# An antibody Fv against a Sandarakinorhabdus acyl carrier protein

The Fv covers a surface of short helices and loops on an acyl carrier protein from Sandarakinorhabdus. The heavy chain lies over a largely hydrophobic patch, and the light chain meets a charged rim beside it. Every structure here, and every gain, loss or tie, is a computational estimate rather than a measurement.

Target: MTLIDQIRDVFLTELGIPEEEFAPTLAYGAIPEWDSASHMVIVTALEERFGIMFESDELVELSTVARIEEALKAKGVEDGGAA

Starting Fv: VH: DVQLQESGPSLVKPSQTLSLTCSVTGDSATIDDLSWIRKFPGNRLEYMGFVFFLDLTYYNPSLKSRISITRDTSKNQYYLDLNSVTTEDTATYYCANFLLDYWGQGTLVTVSA VL: DIVLTQSPATLSVTPGNSVSLSCRASQSIGVALHWYQQKSHESPRLLIKYTSQRASGIPSRFSGSGSGTDFTLSINSVETEDFGMYFCQQDTTSLRTFGGGTKLEIK

Predicted starting complex, target first:
Amino acid sequence: MTLIDQIRDVFLTELGIPEEEFAPTLAYGAIPEWDSASHMVIVTALEERFGIMFESDELVELSTVARIEEALKAKGVEDGGAA
Amino acid sequence: DVQLQESGPSLVKPSQTLSLTCSVTGDSATIDDLSWIRKFPGNRLEYMGFVFFLDLTYYNPSLKSRISITRDTSKNQYYLDLNSVTTEDTATYYCANFLLDYWGQGTLVTVSA
Amino acid sequence: DIVLTQSPATLSVTPGNSVSLSCRASQSIGVALHWYQQKSHESPRLLIKYTSQRASGIPSRFSGSGSGTDFTLSINSVETEDFGMYFCQQDTTSLRTFGGGTKLEIK
Repeated sequence: MTLIDQIRDVFLTELGIPEEEFAPTLAYGAIPEWDSASHMVIVTALEERFGIMFESDELVELSTVARIEEALKAKGVEDGGAA
Repeated sequence: DVQLQESGPSLVKPSQTLSLTCSVTGDSATIDDLSWIRKFPGNRLEYMGFVFFLDLTYYNPSLKSRISITRDTSKNQYYLDLNSVTTEDTATYYCANFLLDYWGQGTLVTVSA
Repeated sequence: DIVLTQSPATLSVTPGNSVSLSCRASQSIGVALHWYQQKSHESPRLLIKYTSQRASGIPSRFSGSGSGTDFTLSINSVETEDFGMYFCQQDTTSLRTFGGGTKLEIK
């Protein structure tokens, strides 16, 4: 599974949204399912899935799916063709 | 519907602190974020920064030594403080949500001796 | 900072004609480009998000296109309520930046 596929699984699971709403451009606050409370649920799920921890000053940067993918790569999470 | 309204002084003297309030009203989902934007004479727009839930902030680096964006969730109010103003800070100040799809009406602040 | 250059600065048009407004970025921003309208004495109004997605309630005569560094807002058959300022804004980083604007005025 690619990194973007794994991020999608977290979003679909934690937000309960249809697959069609997931895109790299999806942003915090753009759909009612992604609000301040669910943002922290997503962050926690990402931390658990990838075995990483976001610092508090990183949380403001996690505002779109694309930015989340970049932040995970910056923490050494690989885009794994073998996952 | 979400409504945003800026309030504060229209005239500030150089070297003082410009302080503005954004009041959030309406029946939409809870707003947990707010941005400040200003428009200078000549129609140049500048993004100043935002505050998120948990009081997480981002500030435009050009303003970082002078700006503070805070909130009082019990009042649904957000605040802009800009220290040490000069005449170059004369602008119309707007508050907006993080996505910049809801804007206040704007308030003109003139910095003059 | 990512600089957005809008051209032309002023565009004079007769109602009923079509126009195109240009926004050029100093580096690639993918599709993270939004368009706003601001009429006299009003606040900015979101027209187009992510290059080509019309915001809610925006008439179909407004459309956007482009990618990377070159973006266009098109207005087919300009109406009298369309006159005013148009701004582009990039959203690839937390420091959002705006273009200098294009004034659309009656010819």

Numbering runs sequentially along each chain. Binder residues are labelled heavy or light, and all others belong to the target.

At the start, heavy F50, F52, F53 and L56 of CDR-H2 spread across Y28, S36, H39, M40, L59 and V60. In CDR-H1, heavy D32 and D33 hydrogen-bond to S36 and Y28, respectively, while CDR-H3 rests on G29, A30 and S63. The light chain engages T25 through CDR-L2, and E61 and R67 through CDR-L3.

## Heavy L56Y, light Q53A and light S94K

By the model's reckoning, this triple mutant binds far more weakly than the starting design. The tyrosine at heavy 56 keeps V60 but trades L59 for D57. Light A53 gives up a marginal contact with T25, and light K94 lies against E61 without the serine's hydrogen bond, despite the complementary charge. The whole Fv also shifts, so no single mutation can take the blame.

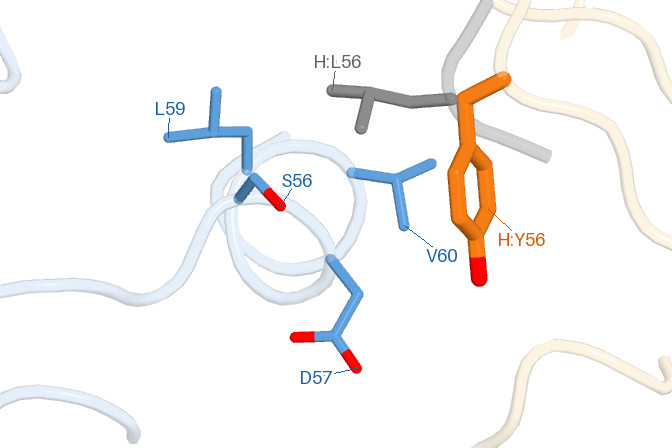
Heavy L56Y near S56, D57, L59 and V60, with the old side chain gray, the new one orange and target residues blue. Each close-up shows one of several predicted models, with close polar atoms joined by dashes; the description keeps to bonds found in a majority of the models.

## Heavy F98L

The computed verdict on heavy F98L is a loss against the starting design. The CDR-H3 phenylalanine rests on S63, which leucine hardly reaches. Y28 also loses its hydrogen bond with heavy D33 and its packing with heavy F53, suggesting that the ring helps seat neighbouring loops.

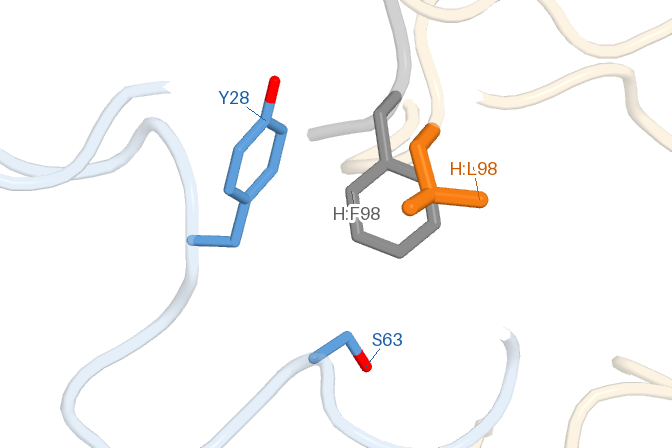
Heavy F98L with target Y28 and S63.

## Heavy I31N

Predicted affinity after heavy I31N stays about level with the starting design. The isoleucine has no steady partner on the target, and asparagine only grazes Y28, G29 and D35. This CDR-H1 position seems too peripheral for the added polarity to matter, and the isoleucine stays.

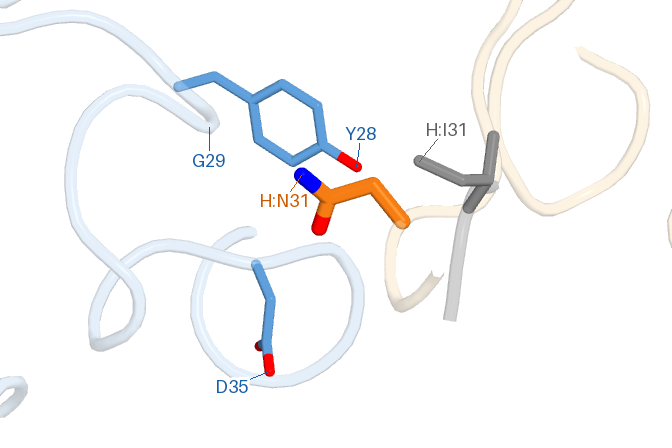
Heavy I31N beside target Y28, G29 and D35.

## Heavy F50L

Carrying heavy F50L, the Fv forms a stronger modelled interaction than the starting design. Both side chains pack against V60, so the contacts do not explain the gain. A smaller, more flexible hydrophobe may simply fit better here. This mutant becomes the best design so far.

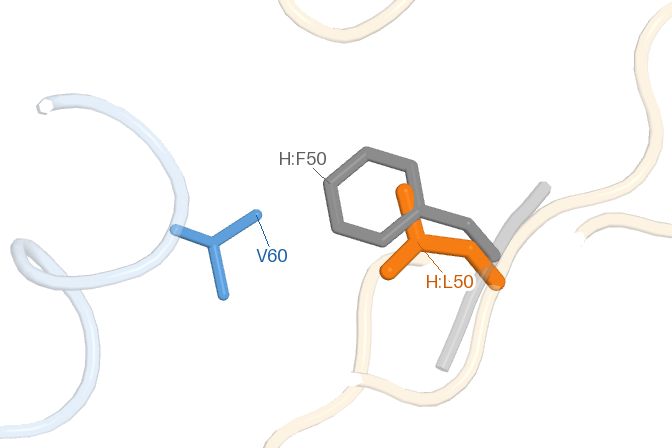
Heavy F50L next to target V60.

## Light S94N

With light S94N added, the complex is predicted to strengthen. Serine hydrogen-bonds only to E61, whereas asparagine bonds to E61, R67 and the V60 backbone. An amide can both donate and accept, which plausibly suits a rim of mixed charge. The backbone of light T92 also picks up R67, although heavy L50 slips off V60 and light R96 comes close to the like charge of R67. The mutation is carried forward.

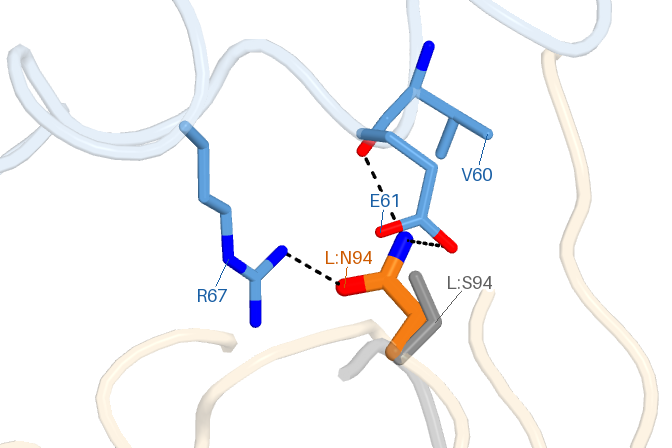
Light S94N among target V60, E61 and R67.

## Heavy D33S, light Y50S and light R96K

Together, these mutations reduce computed affinity relative to the best design so far. Heavy S33 loses the aspartate's hydrogen bond to Y28, although heavy D32 takes up that partner. Light S50 still touches T25, and light K96 still puts a positive charge near R67. The salt bridge between light D91 and R67 also goes. The lost polar contacts may contribute, but the three effects cannot be separated.

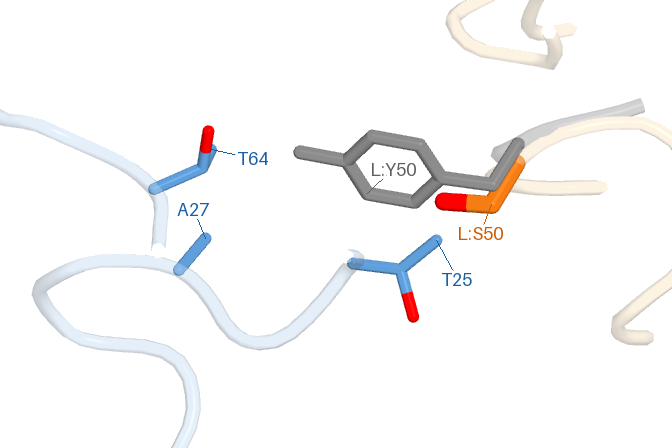
Light Y50S with target T25, A27 and T64.

## Light T92K

The model rates light T92K about equal to the best design so far. The lysine forms a salt bridge from CDR-L3 to E70, but the backbone bond from this position to R67 disappears, as do the bonds from light N94 to V60 and E61. The new ion pair appears only to offset those losses, and the mutant is set aside.

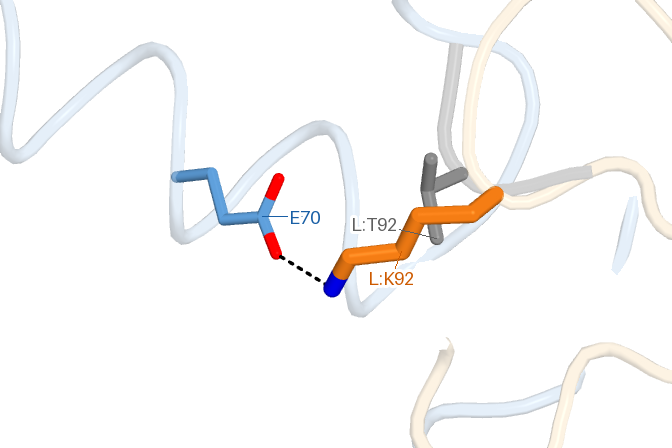
Light T92K and target E70.

## Heavy L56V, light S52N and light T92K

This combination comes out as a predicted gain over the best design so far. The shorter heavy V56 leaves V60 for S56, while heavy L50 regains V60 and heavy F52 extends to L59. Light K92 now holds both the E70 salt bridge and the backbone bond to R67, although light N94 again loses its bonds to V60 and E61. Light 52 has no steady contact before or after.

Since light T92K alone is neutral, better CDR-H2 packing is an attractive explanation, but no mutant isolates it. All three mutations are carried forward.

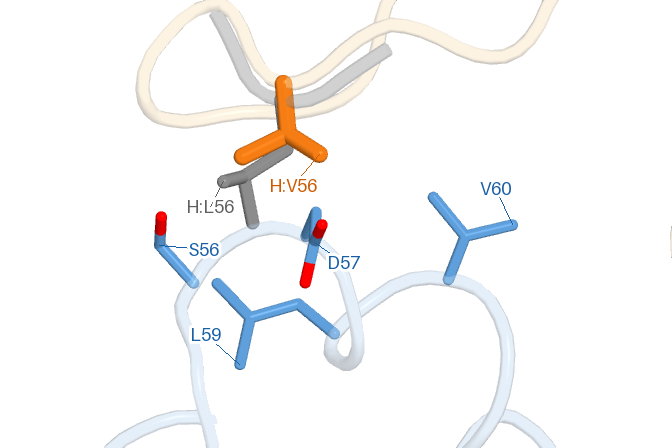
Heavy L56V beside target S56, D57, L59 and V60.

## Heavy L99Y

Expected affinity falls sharply with heavy L99Y, compared with the best design so far. Leucine lies on G29 and A30, small residues that let CDR-H3 approach the target loop closely. Tyrosine moves to A27 and Y28 and hydrogen-bonds to the backbones of Y28 and S63. Those new bonds do not compensate, perhaps because the ring cannot occupy the leucine's close-fitting seat.

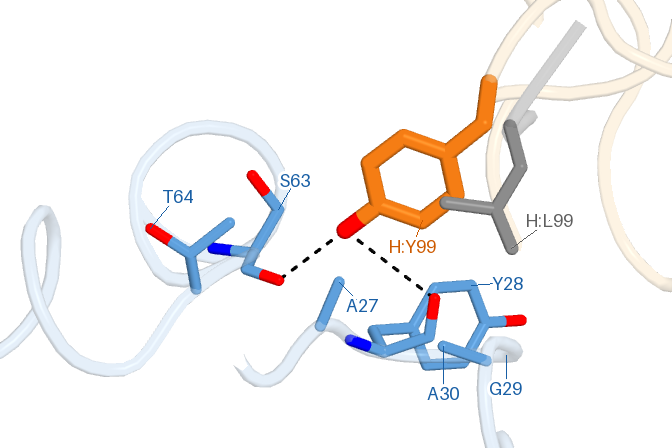
Heavy L99Y with target A27, Y28, G29, A30, S63 and T64.

## Heavy V56E

With heavy V56E, the modelled interaction is weaker than that of the best design so far. Glutamate keeps the contact with S56 and adds a hydrogen bond, but it also lies against D57, where two carboxylates probably repel. Elsewhere, light D91 loses its salt bridge to R67.

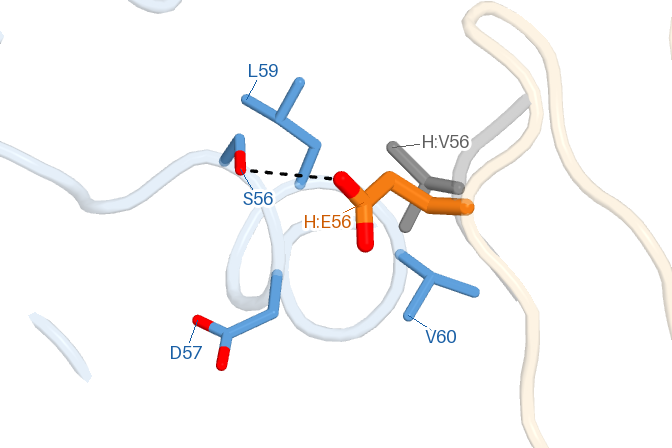
Heavy V56E near target S56, D57, L59 and V60.

## Heavy F52A

Heavy F52A weakens the predicted complex relative to the best design so far. The ring spans Y28, L59 and V60, while alanine only brushes V60. Heavy F53 and V56 pick up L59 and V60, respectively, but apparently cannot replace one large hydrophobe joining both sides of the patch.

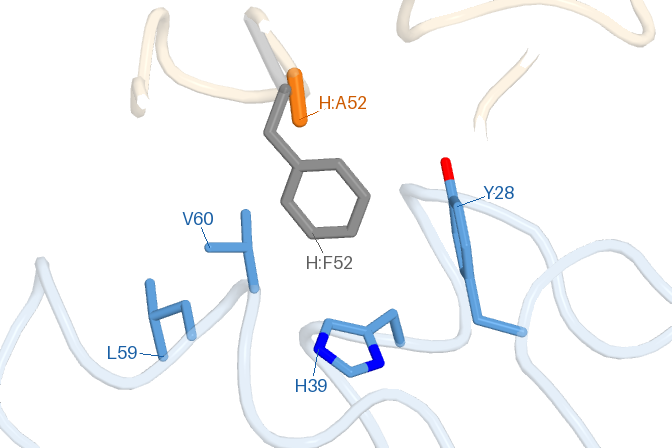
Heavy F52A among target Y28, H39, L59 and V60.

## Heavy F98L in the updated background

Made in the best design so far, heavy F98L again lowers computed affinity. Phenylalanine now touches both Y28 and S63, and leucine keeps only Y28. The hydrogen bond from heavy D33 to Y28 breaks once more, and the salt bridge from light D91 to R67 goes too. The same result in two backgrounds supports a role for the ring in organizing the interface.

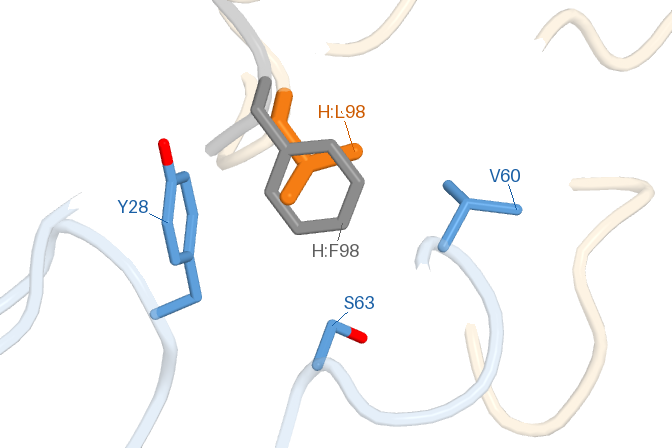
Heavy F98L with target Y28, V60 and S63.

## Heavy L54Y

By the model's estimate, the heavy L54Y mutant binds about as well as the best design so far. Leucine skims M40 and L59, and tyrosine settles against M40. This edge of CDR-H2 seems to have room for a ring without rewarding it, so the leucine remains.

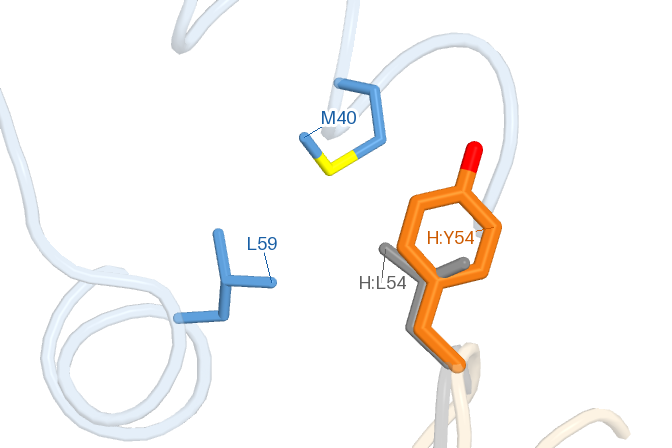
Heavy L54Y beside target M40 and L59.

## Heavy D32N, heavy L50F and heavy V56L

The predicted result for this trio is a loss against the best design so far. Heavy N32 keeps the aspartate's contacts with S36. The other two mutations restore starting residues: heavy F50 stays on V60, and heavy L56 returns to L59 and V60, while heavy F52 loses L59. Light N94 recovers its bonds to V60 and E61, which is not enough. Crowding in CDR-H2 would fit the earlier results, but removing the charge at heavy 32 may also matter.

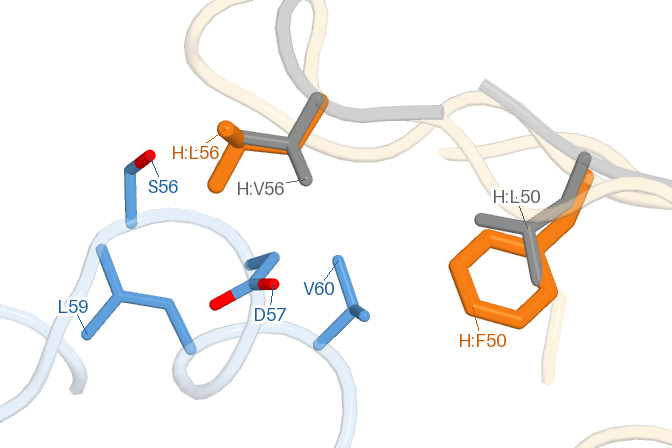
Heavy V56L and L50F with target S56, D57, L59 and V60.

## Heavy F98W

Modelled affinity drops with heavy F98W, taking the best design so far as reference. Tryptophan keeps Y28 and S63 and adds V60, so lost contacts are not the explanation. Since leucine also does worse, the site probably prefers the size and shape of phenylalanine.

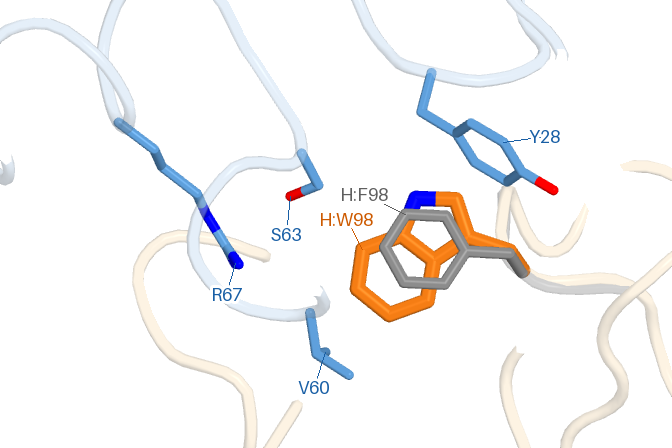
Heavy F98W among target Y28, V60, S63 and R67.

## The resulting design

The best design overall carries heavy F50L and L56V with light S52N, T92K and S94N. It is predicted to bind far better than the start, with a confidently modelled interface.

Its sequence: VH: DVQLQESGPSLVKPSQTLSLTCSVTGDSATIDDLSWIRKFPGNRLEYMGLVFFLDVTYYNPSLKSRISITRDTSKNQYYLDLNSVTTEDTATYYCANFLLDYWGQGTLVTVSA VL: DIVLTQSPATLSVTPGNSVSLSCRASQSIGVALHWYQQKSHESPRLLIKYTNQRASGIPSRFSGSGSGTDFTLSINSVETEDFGMYFCQQDKTNLRTFGGGTKLEIK

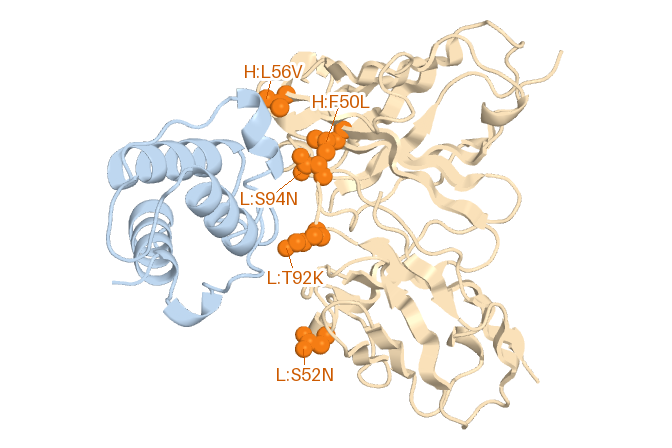
The whole final complex, with the target pale blue, the binder pale orange and side chains that differ from the start as orange spheres.

## What this target wants

The predictions favor fitted hydrophobes over the Y28, L59 and V60 patch: phenylalanine at heavy 52 and 98, and leucine at heavy 50. Valine at heavy 56 is favored too, though only as part of a combination. Leucine at heavy 99 suits G29 and A30. Heavy F53, never varied, covers Y28, S36, H39 and M40.

Around that core, the favored design places heavy D32 and D33 at S36 and Y28, and light Y50 and Q53 at T25. CDR-L3 holds R67 through light D91, its own backbone and an asparagine at light 94. Light K92 pairs with E70 but brings no predicted gain alone, and heavy 31 and 54 tolerate the changes tried.

The models argue against shrinking heavy F52, resizing heavy F98, putting tyrosine at heavy 99 or placing an acid beside D57. On this surface, an added contact is a poor guide to predicted affinity unless the surrounding fit is preserved.